A phenylalanine lies on the helical face of Cmr5, flanked by alanines and leucines in a largely nonpolar patch. This protein, from the type III-B CRISPR RAMP module of Verrucomicrobiota, is our target, and the sequence may cover just one domain. Every structure and binding outcome here comes from computation rather than experiment.

The target: MKNLEQIRAANALAYAEAGVNTRGSQGGEVVKKLPALIMSNGLLAAGAFAYAKGLGEGWYVCFDHLARHLAHEDVGVVPRDKGNLKAMLDYLTKEADSGTLKQATDEALAWLCYAKRFVKKDNEEEAKE

The starting minibinder, 63 residues long: MNIKLLRRIIRQYVRAFLRIMAMFPGDDGGSGLSSEERAELAAEGIDLLKPAAEKRVREIENQ

Predicted starting complex, target first:
């Protein structure tokens, strides 16, 4: 069995290498900003905000990958069929207890720690001249 | 269900959501969304939080 740190890193790297939109509509890497939003306002408010930015926006895309990680078979914080932003939010708001919400919040922050490092590497590559 | 408690908890979630929206007002003309589409998505975001408040009230009332 792979340990949880290996799974976090692998899933975060998959996000960073997916060729998807990683920036907010006004610019800046979402992964640099999202941890603070979650810590200050909670996972649900941050997730609802990402949903409100709309499909294809960097906030939404990042949260989709975060939800995919939480639903990963070896992570198991949310059910396997809740591995996207909308389904995760529906589950966490309608079905999960507060203990599960805390667990999801802690795991989201752990995943973002890895995602922040991997996406930042891509930025440094771009900034090189 | 305790409606005063429900209203208080809804306000907590909605205030947090609106605080984040205010930190990133966005270019409202973001890539391809009209002002009506953005307002609808914001309303949907708030609606996603409402069930969490109801569930929390039930947890408190049921111990």
């Amino acid at each position: 069995m792979k340990n949880l740190e290996q799974i976090r890193a692998a899933n975060a790297l998959a996000y960073a290498e997916a060729g998807v939109n990683t920036r907010g509509s006004q610019g800046g890497e979402v992964v640099k900003k999202l941890p603070a939003l979650i810590m200050s306002n909670g996972l649900l408010a941050a997730g609802a905000f990402a949903y409100a930015k709309g499909l294809g926006e960097g906030w939404y895309v990042c949260f989709d990958h975060l939800a995919r990680h939480l639903a990963h078979e070896d992570v198991g914080v949310v059910p396997r069929d809740k591995g996207n932003l909308k389904a995760m939010l529906d589950y966490l708001t309608k079905e999960a207890d507060s203990g599960t919400l805390k667990q999801a919040t802690d795991e989201a922050l752990a995943w973002l720690c890895y995602a922040k490092r991997f996406v930042k590497k891509d930025n440094e590559e771009e900034a090189k001249e | 269900m305790n409606i005063k408690l429900l209203r208080r908890i809804i306000r907590q979630y909605v205030r947090a959501f609106l605080r984040i929206m205010a930190m990133f007002p966005g270019d409202d003309g973001g890539s391809g969304l009209s002002s009506e589409e953005r307002a609808e998505l914001a309303a949907e975001g708030i609606d996603l939080l409402k069930p969490a408040a109801e569930k929390r009230v039930r947890e408190i009332e049921n111990q």

That phenylalanine is the target's F49. The binder meets it with its first helix and the loop that follows, while its second helix runs past the target's L44, Y51 and T93. This design is our initial running best.

Q: With L to F at position 41 and L to K at position 49, would the binder hold the target more firmly?

A: No, it is predicted to hold far less firmly. On the binder's second helix, L41 rests against the target's A52, and L49 against its L44 and A48. The candidate has no reliable pose. Burying lysine's charge could be costly, as could crowding from the ring, but we cannot separate them.

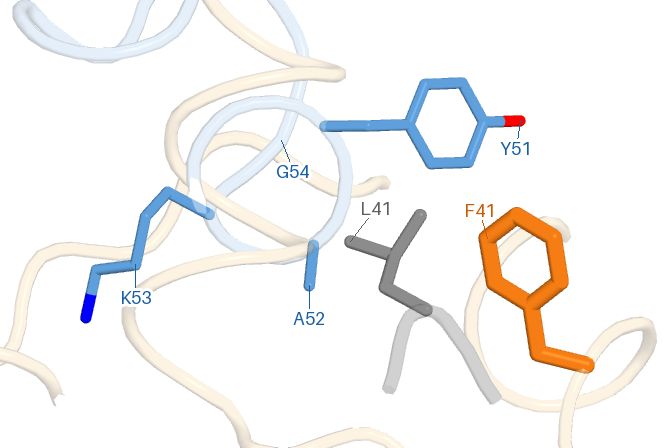
L to F at position 41, overlaid on the earlier pose near the target's Y51 and A52, with the old side chain gray, the new one orange and target residues blue. In every panel, a dashed line is a polar contact in that particular model; a bond that most other predictions lack is treated as absent in the text.

Q: Does binding rise after A to I at position 16 and L to H at position 41?

A: No, predicted binding falls steeply. The binder's small A16, on the first helix, fits against the target's N41. Isoleucine needs more room there, and histidine brings polarity to the contact with the target's A52. Either might explain why no dependable arrangement emerges.

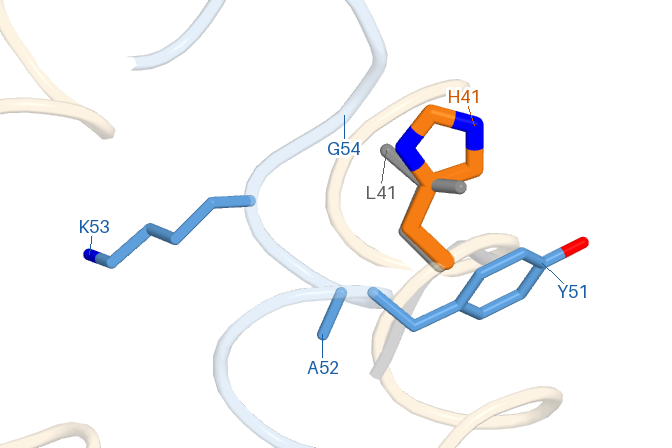
L to H at position 41, beside the target's Y51, A52 and K53.

Q: Is K to Y at position 55 affinity-enhancing, affinity-reducing or affinity-neutral?

A: Strongly affinity-reducing, by prediction. The binder's K55 lies along the target's K94 and hydrogen-bonds to the backbone of its A96. With tyrosine, the binder cannot be placed with confidence. A rigid ring probably cannot copy the flexible reach of lysine's amino group.

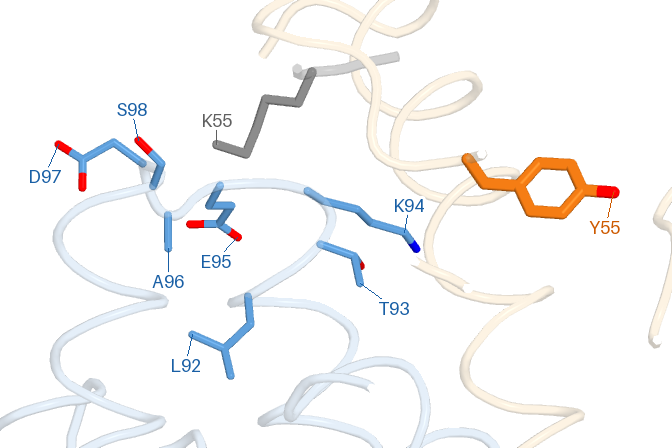
K to Y at position 55, overlaid on the earlier pose near the target's K94 and A96.

Q: Is there any binding benefit from I to L at position 20?

A: Yes, a predicted benefit, and this candidate becomes the running best. Isoleucine on the first helix touches the target's L37, N41, A45, A46 and F49; leucine keeps these partners except the alanines. Elsewhere the binder's M21 gains the target's A52, and its P25 and D28 engage the target's S25. Packing of the binder's M23 on L37 and K55 on K94 is lost, as is its backbone hydrogen bond from A52 to T93. Leucine branches farther from the backbone and suits helices better, which may let the binder settle more comfortably.

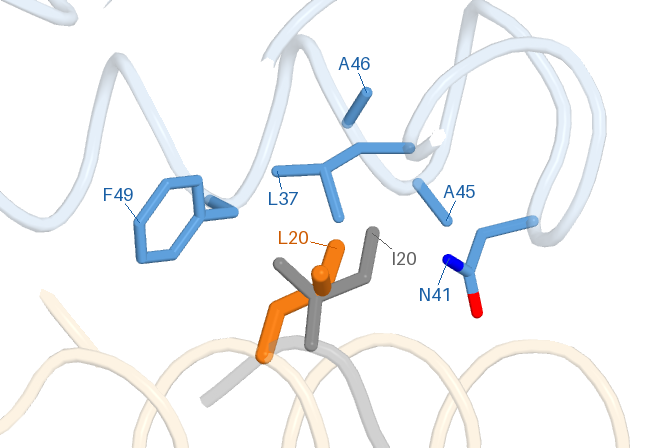
I to L at position 20, among the target's L37, N41, A45, A46 and F49.

Q: Is binding enhanced by P to E at position 25?

A: No, the model has it greatly diminished. The binder's P25, in the loop, makes a backbone hydrogen bond to the target's S25. Glutamate loses it and only grazes the target's K53, while the binder's Y13 leaves the target's L44. The contacts with T93 and K94 just lost do return, to no avail. Proline's rigidity may help shape this loop.

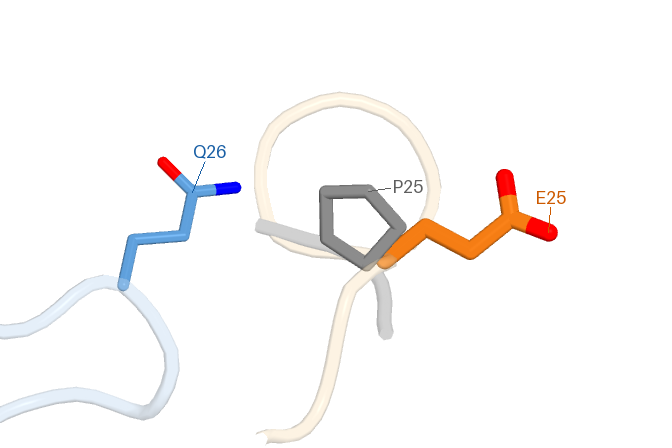
P to E at position 25, near the target's Q26.

Q: Would M to Q at position 23 give the binder a firmer grip?

A: No, the computed grip is much weaker. The binder's M23, late in the first helix, only brushes the target's Q26 and L37, and glutamine still brushes L37. The main losses are elsewhere: the binder's Y13 comes off the target's L44, and the loop lets go of the target's S25. Perhaps nonpolar methionine helps position its neighbours.

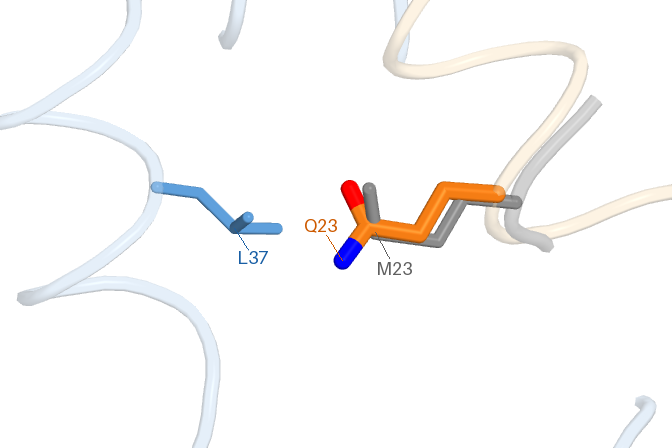
M to Q at position 23, beside the target's L37.

Q: What about Y to P at position 13 with E to N at position 44: does binding rise?

A: No, it is expected to fall sharply, and the pose becomes uncertain. The binder's Y13 covers the target's L44, and proline would both remove that ring and tend to break the helix. The binder's E44 starts out hydrogen-bonded to the target's Y51, which the shorter asparagine might not reach. Either could be responsible.

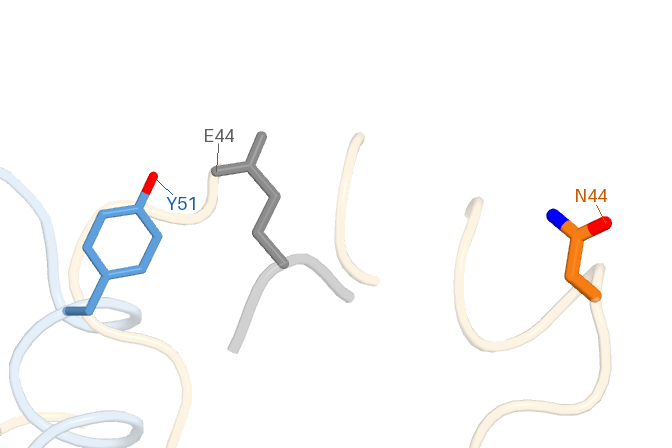
E to N at position 44, overlaid on the earlier pose beside the target's Y51.

Q: How should we categorise F to L at position 24: enhancing, reducing or neutral for affinity?

A: Heavily reducing, in the prediction. From the loop, the binder's F24 nestles among the target's K33, L37, F49 and W59, and its backbone hydrogen-bonds to K53. Leucine leaves no convincing pose. It is also hydrophobic, so the size and flat shape of the ring probably matter.

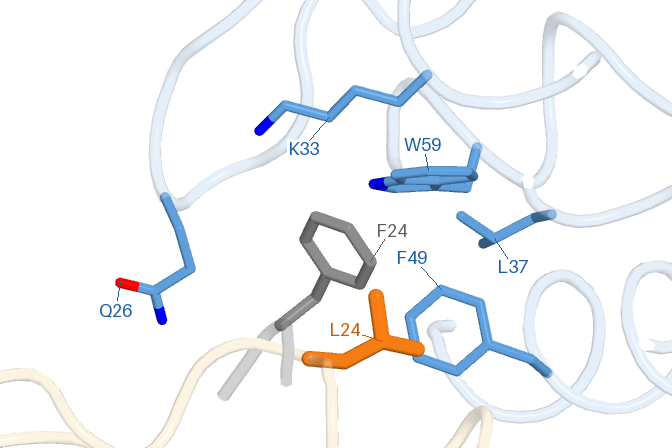
F to L at position 24, among the target's K33, L37, F49 and W59.

Q: Any binding benefit from K to E at position 55?

A: None; it is a large predicted liability. The binder's K55 still hydrogen-bonds to the target's A96 backbone, and with glutamate no settled complex appears. A carboxylate cannot donate a hydrogen bond to a backbone carbonyl. Together with the tyrosine result, this suggests a need for a long, positively charged donor.

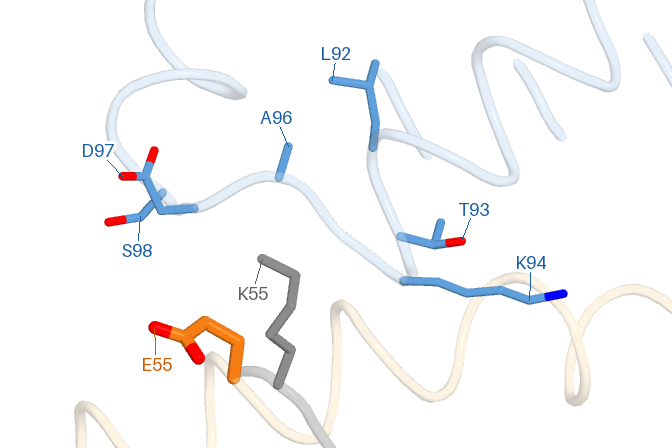
K to E at position 55, overlaid on the earlier pose near the target's K94, A96 and D97.

Q: Does P to I at position 25 enhance binding?

A: No, modelled binding is greatly diminished. Proline's backbone bond to the target's S25 gives way to a binder with no clear placement. A charged and a nonpolar replacement have now both done badly, which points toward proline's constraint on the backbone.

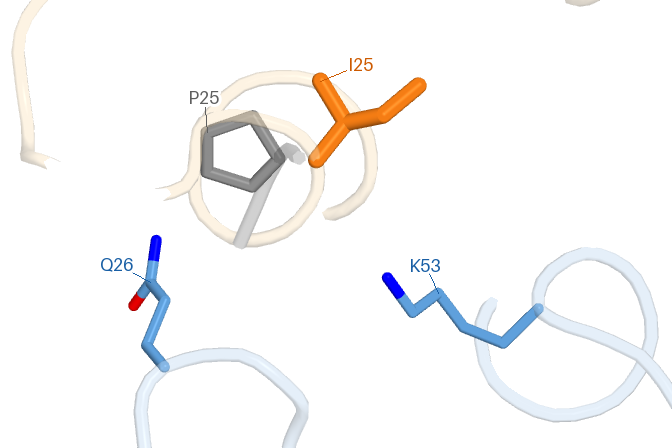
P to I at position 25, near the target's Q26 and K53.

Q: Given F to W at position 24 and L to E at position 41, would the binder hold on more firmly?

A: No, far less firmly, the calculation says, with no trustworthy pose. Tryptophan may be too bulky for F24's niche by the target's F49 and W59. Glutamate puts a charge where the binder's L41 lies against the target's Y51 and A52. Neither substitution is tested alone.

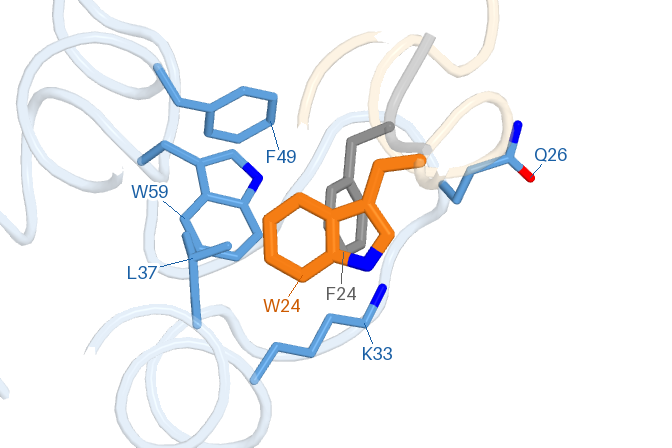
F to W at position 24, among the target's K33, L37, F49 and W59.

Q: Does binding rise after I to V at position 9 and D to E at position 27?

A: Yes, predicted binding rises, and both substitutions pass into the running best. Position 9, on the first helix, makes no lasting target contact either way, and position 27, in the loop, skims the target's S25 both before and after. Elsewhere the binder's M21 gains the target's K53, its L48 gains the target's A48, and its A52 recovers the backbone bond to T93. The binder's P25 and D28 release S25, and D28 no longer sits close to the target's like-charged E57. This resettling may be what helps, but neither substitution can claim the credit.

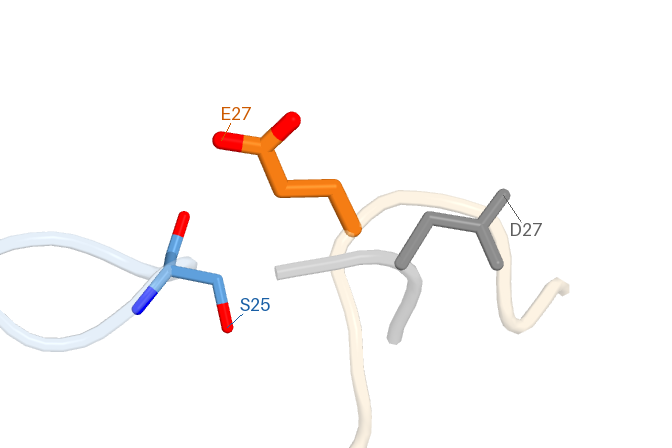
D to E at position 27, beside the target's S25.

Q: Are M to Q at position 23 and S to A at position 31, together, affinity-enhancing, reducing or neutral?

A: Strongly affinity-reducing, as computed. Glutamine lightly touches the target's Q26 and L37, where methionine only brushes L37. Loop position 31 goes from no stable contact to a faint one with the target's E57. These shifts do not explain the drop, though the glutamine also fares badly alone.

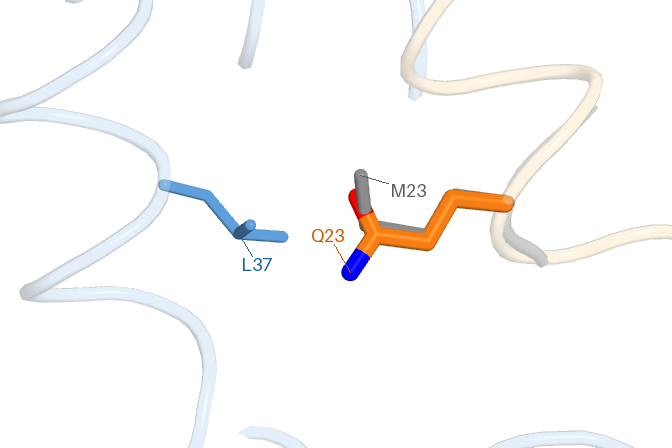
M to Q at position 23, beside the target's L37.

Q: Is there any benefit from G to A at position 45 with P to A at position 51?

A: None; the pair is a major predicted liability. On the second helix, the binder's G45 has no regular target partner, while P51 sits against the target's T93 and K94. The candidate's position is unresolved. Losing proline's ring or crowding the space at glycine could each contribute.

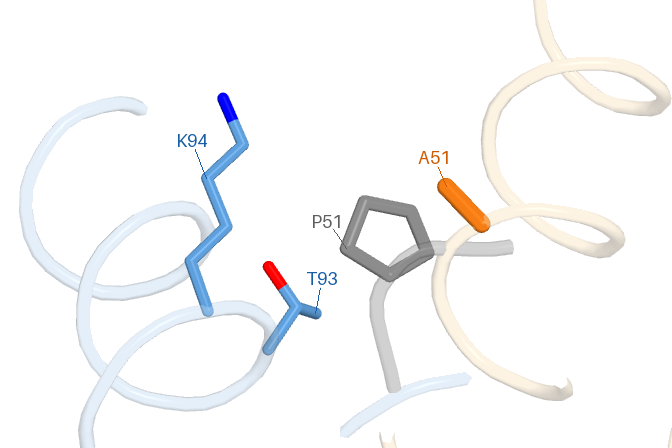
P to A at position 51, overlaid on the earlier pose beside the target's T93 and K94.

Q: Is binding enhanced by E to H at position 27 with L to V at position 49?

A: No, it is predicted to be severely diminished, and no credible pose remains. The binder's E27 hardly meets the target's S25, whereas its L49 leans on the target's L44 and A48. The shorter valine may fall short of them, though histidine could also disturb the loop.

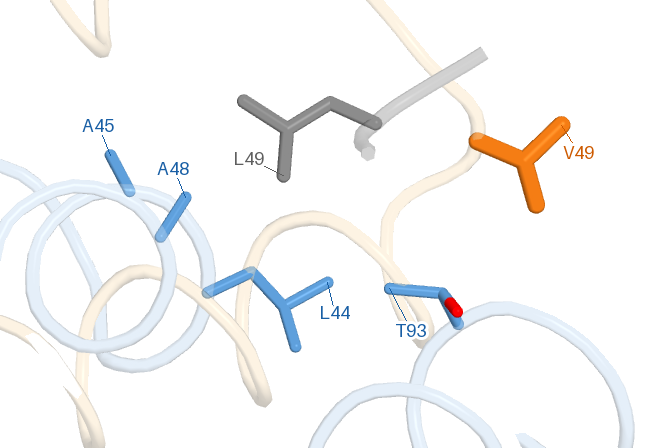
L to V at position 49, overlaid on the earlier pose near the target's L44 and A48.

Q: Would A to F at position 16 and L to F at position 49 make the binder hold more firmly?

A: No, the expected hold is far weaker. Rings replace the binder's A16, against the target's N41, and its L49, against the target's L44 and A48. No well-defined complex results, plausibly because one or both sites lack the room.

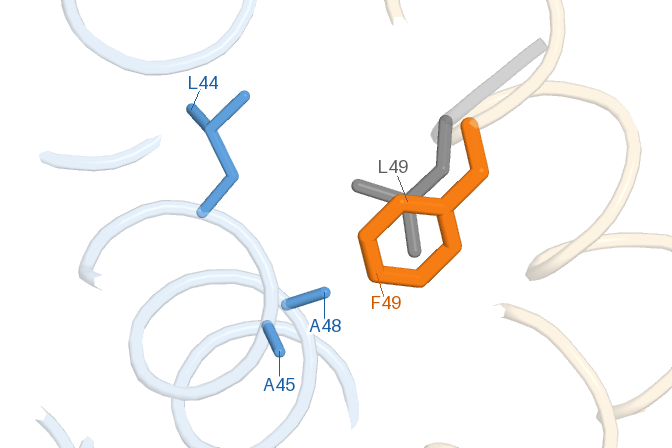
L to F at position 49, beside the target's L44, A45 and A48.

Q: Does binding go up after G to E at position 30?

A: No, computed binding drops a long way. This loop glycine has no consistent target contact. Glutamate reaches the target's S25 but comes close to its E57, another negative charge. The binder's S31 and L41 gain contacts, yet the gains at M21, L48 and A52 that came with the running best vanish. Repulsion and lost loop flexibility are both plausible causes.

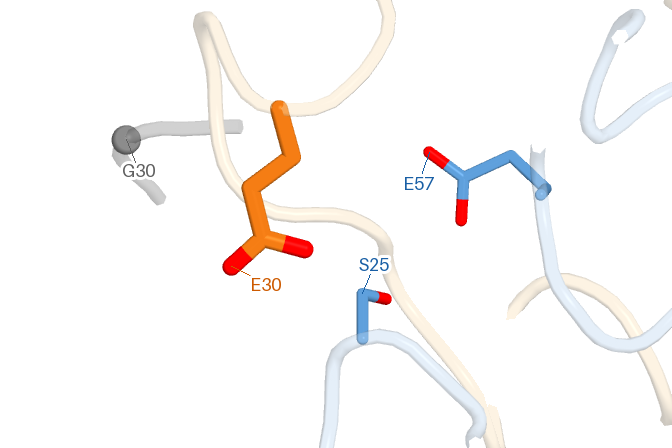
G to E at position 30, with the old binder overlaid on the new pose near the target's S25 and E57.

Q: Where do F to L at position 17 and P to D at position 25 leave affinity: enhanced, reduced or unchanged?

A: Greatly reduced, by prediction, with the pose in doubt. On the first helix, the binder's F17 spans the target's A48, F49 and A52, and leucine offers less surface. P25 now only skirts the target's S25, Q26 and K53, but replacing it has been costly before, so we cannot single out the leucine.

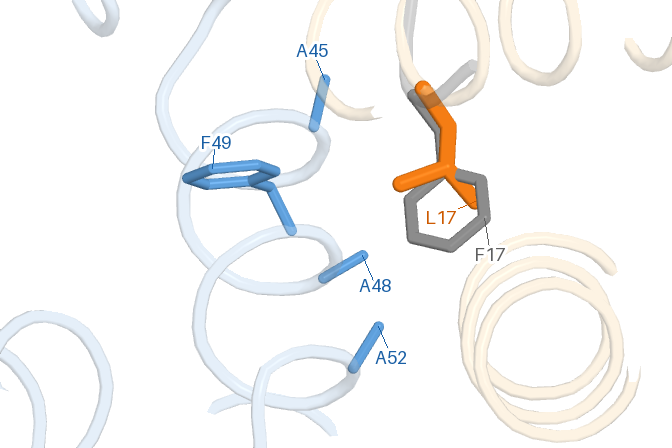
F to L at position 17, near the target's A48, F49 and A52.

Q: Any binding benefit from F to L at position 17 with E to N at position 59?

A: None; the model makes this a serious liability. Leucine keeps the target's A48 and F49 but loses its A52. The binder's E59 hydrogen-bonds to the target's S98 backbone, whereas asparagine scarcely reaches that residue. The binder's Y13, A16 and L48 also lose packing, despite gains at P25, L41 and E44. Both shorter side chains may contribute.

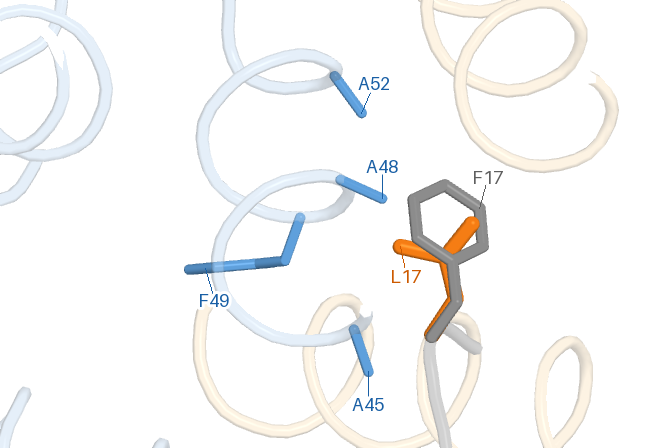
F to L at position 17, near the target's A45, A48, F49 and A52.

The overall best carries I to L at position 20, I to V at position 9 and D to E at position 27. It is predicted to bind far better than the start, with a confidently modelled interface.

Its sequence: MNIKLLRRVIRQYVRAFLRLMAMFPGEDGGSGLSSEERAELAAEGIDLLKPAAEKRVREIENQ

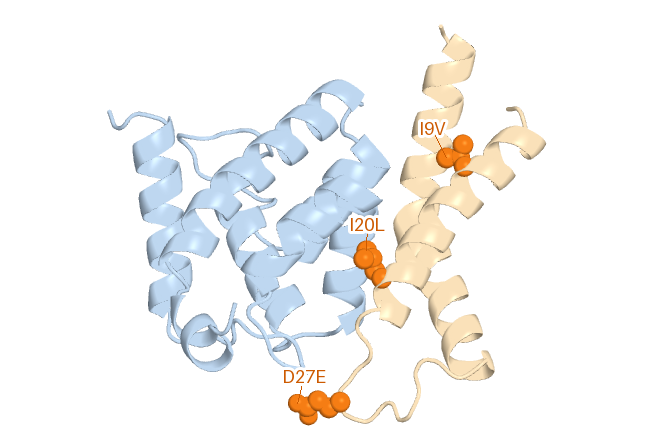
The final complex, with the target pale blue, the binder pale orange and side chains that differ from the start as orange spheres.

So what does this target want? The predictions favor a close nonpolar fit around its F49, supplied by the binder's F17, L20, M21 and F24. Leucine is preferred to isoleucine at position 20, and phenylalanine to leucine at position 24. Alongside, the binder's Y13, L48 and L49 cover the target's L44, A48 and Y51, while a small A16 and a hydrogen-bonding R19 meet the target's N41.

At the target's T93 to S98 stretch, the favored design uses P51 for packing and A52, K55 and E59 for hydrogen bonds to the backbone, with lysine well ahead of tyrosine or glutamate at position 55. The predictions also favor keeping the binder's M23, P25 and G30, although they touch the target little or not at all. They argue against a new negative charge near the target's E57 and, more tentatively because those substitutions come in pairs, against enlarging the binder's A16 or replacing its F17, L41 or L49.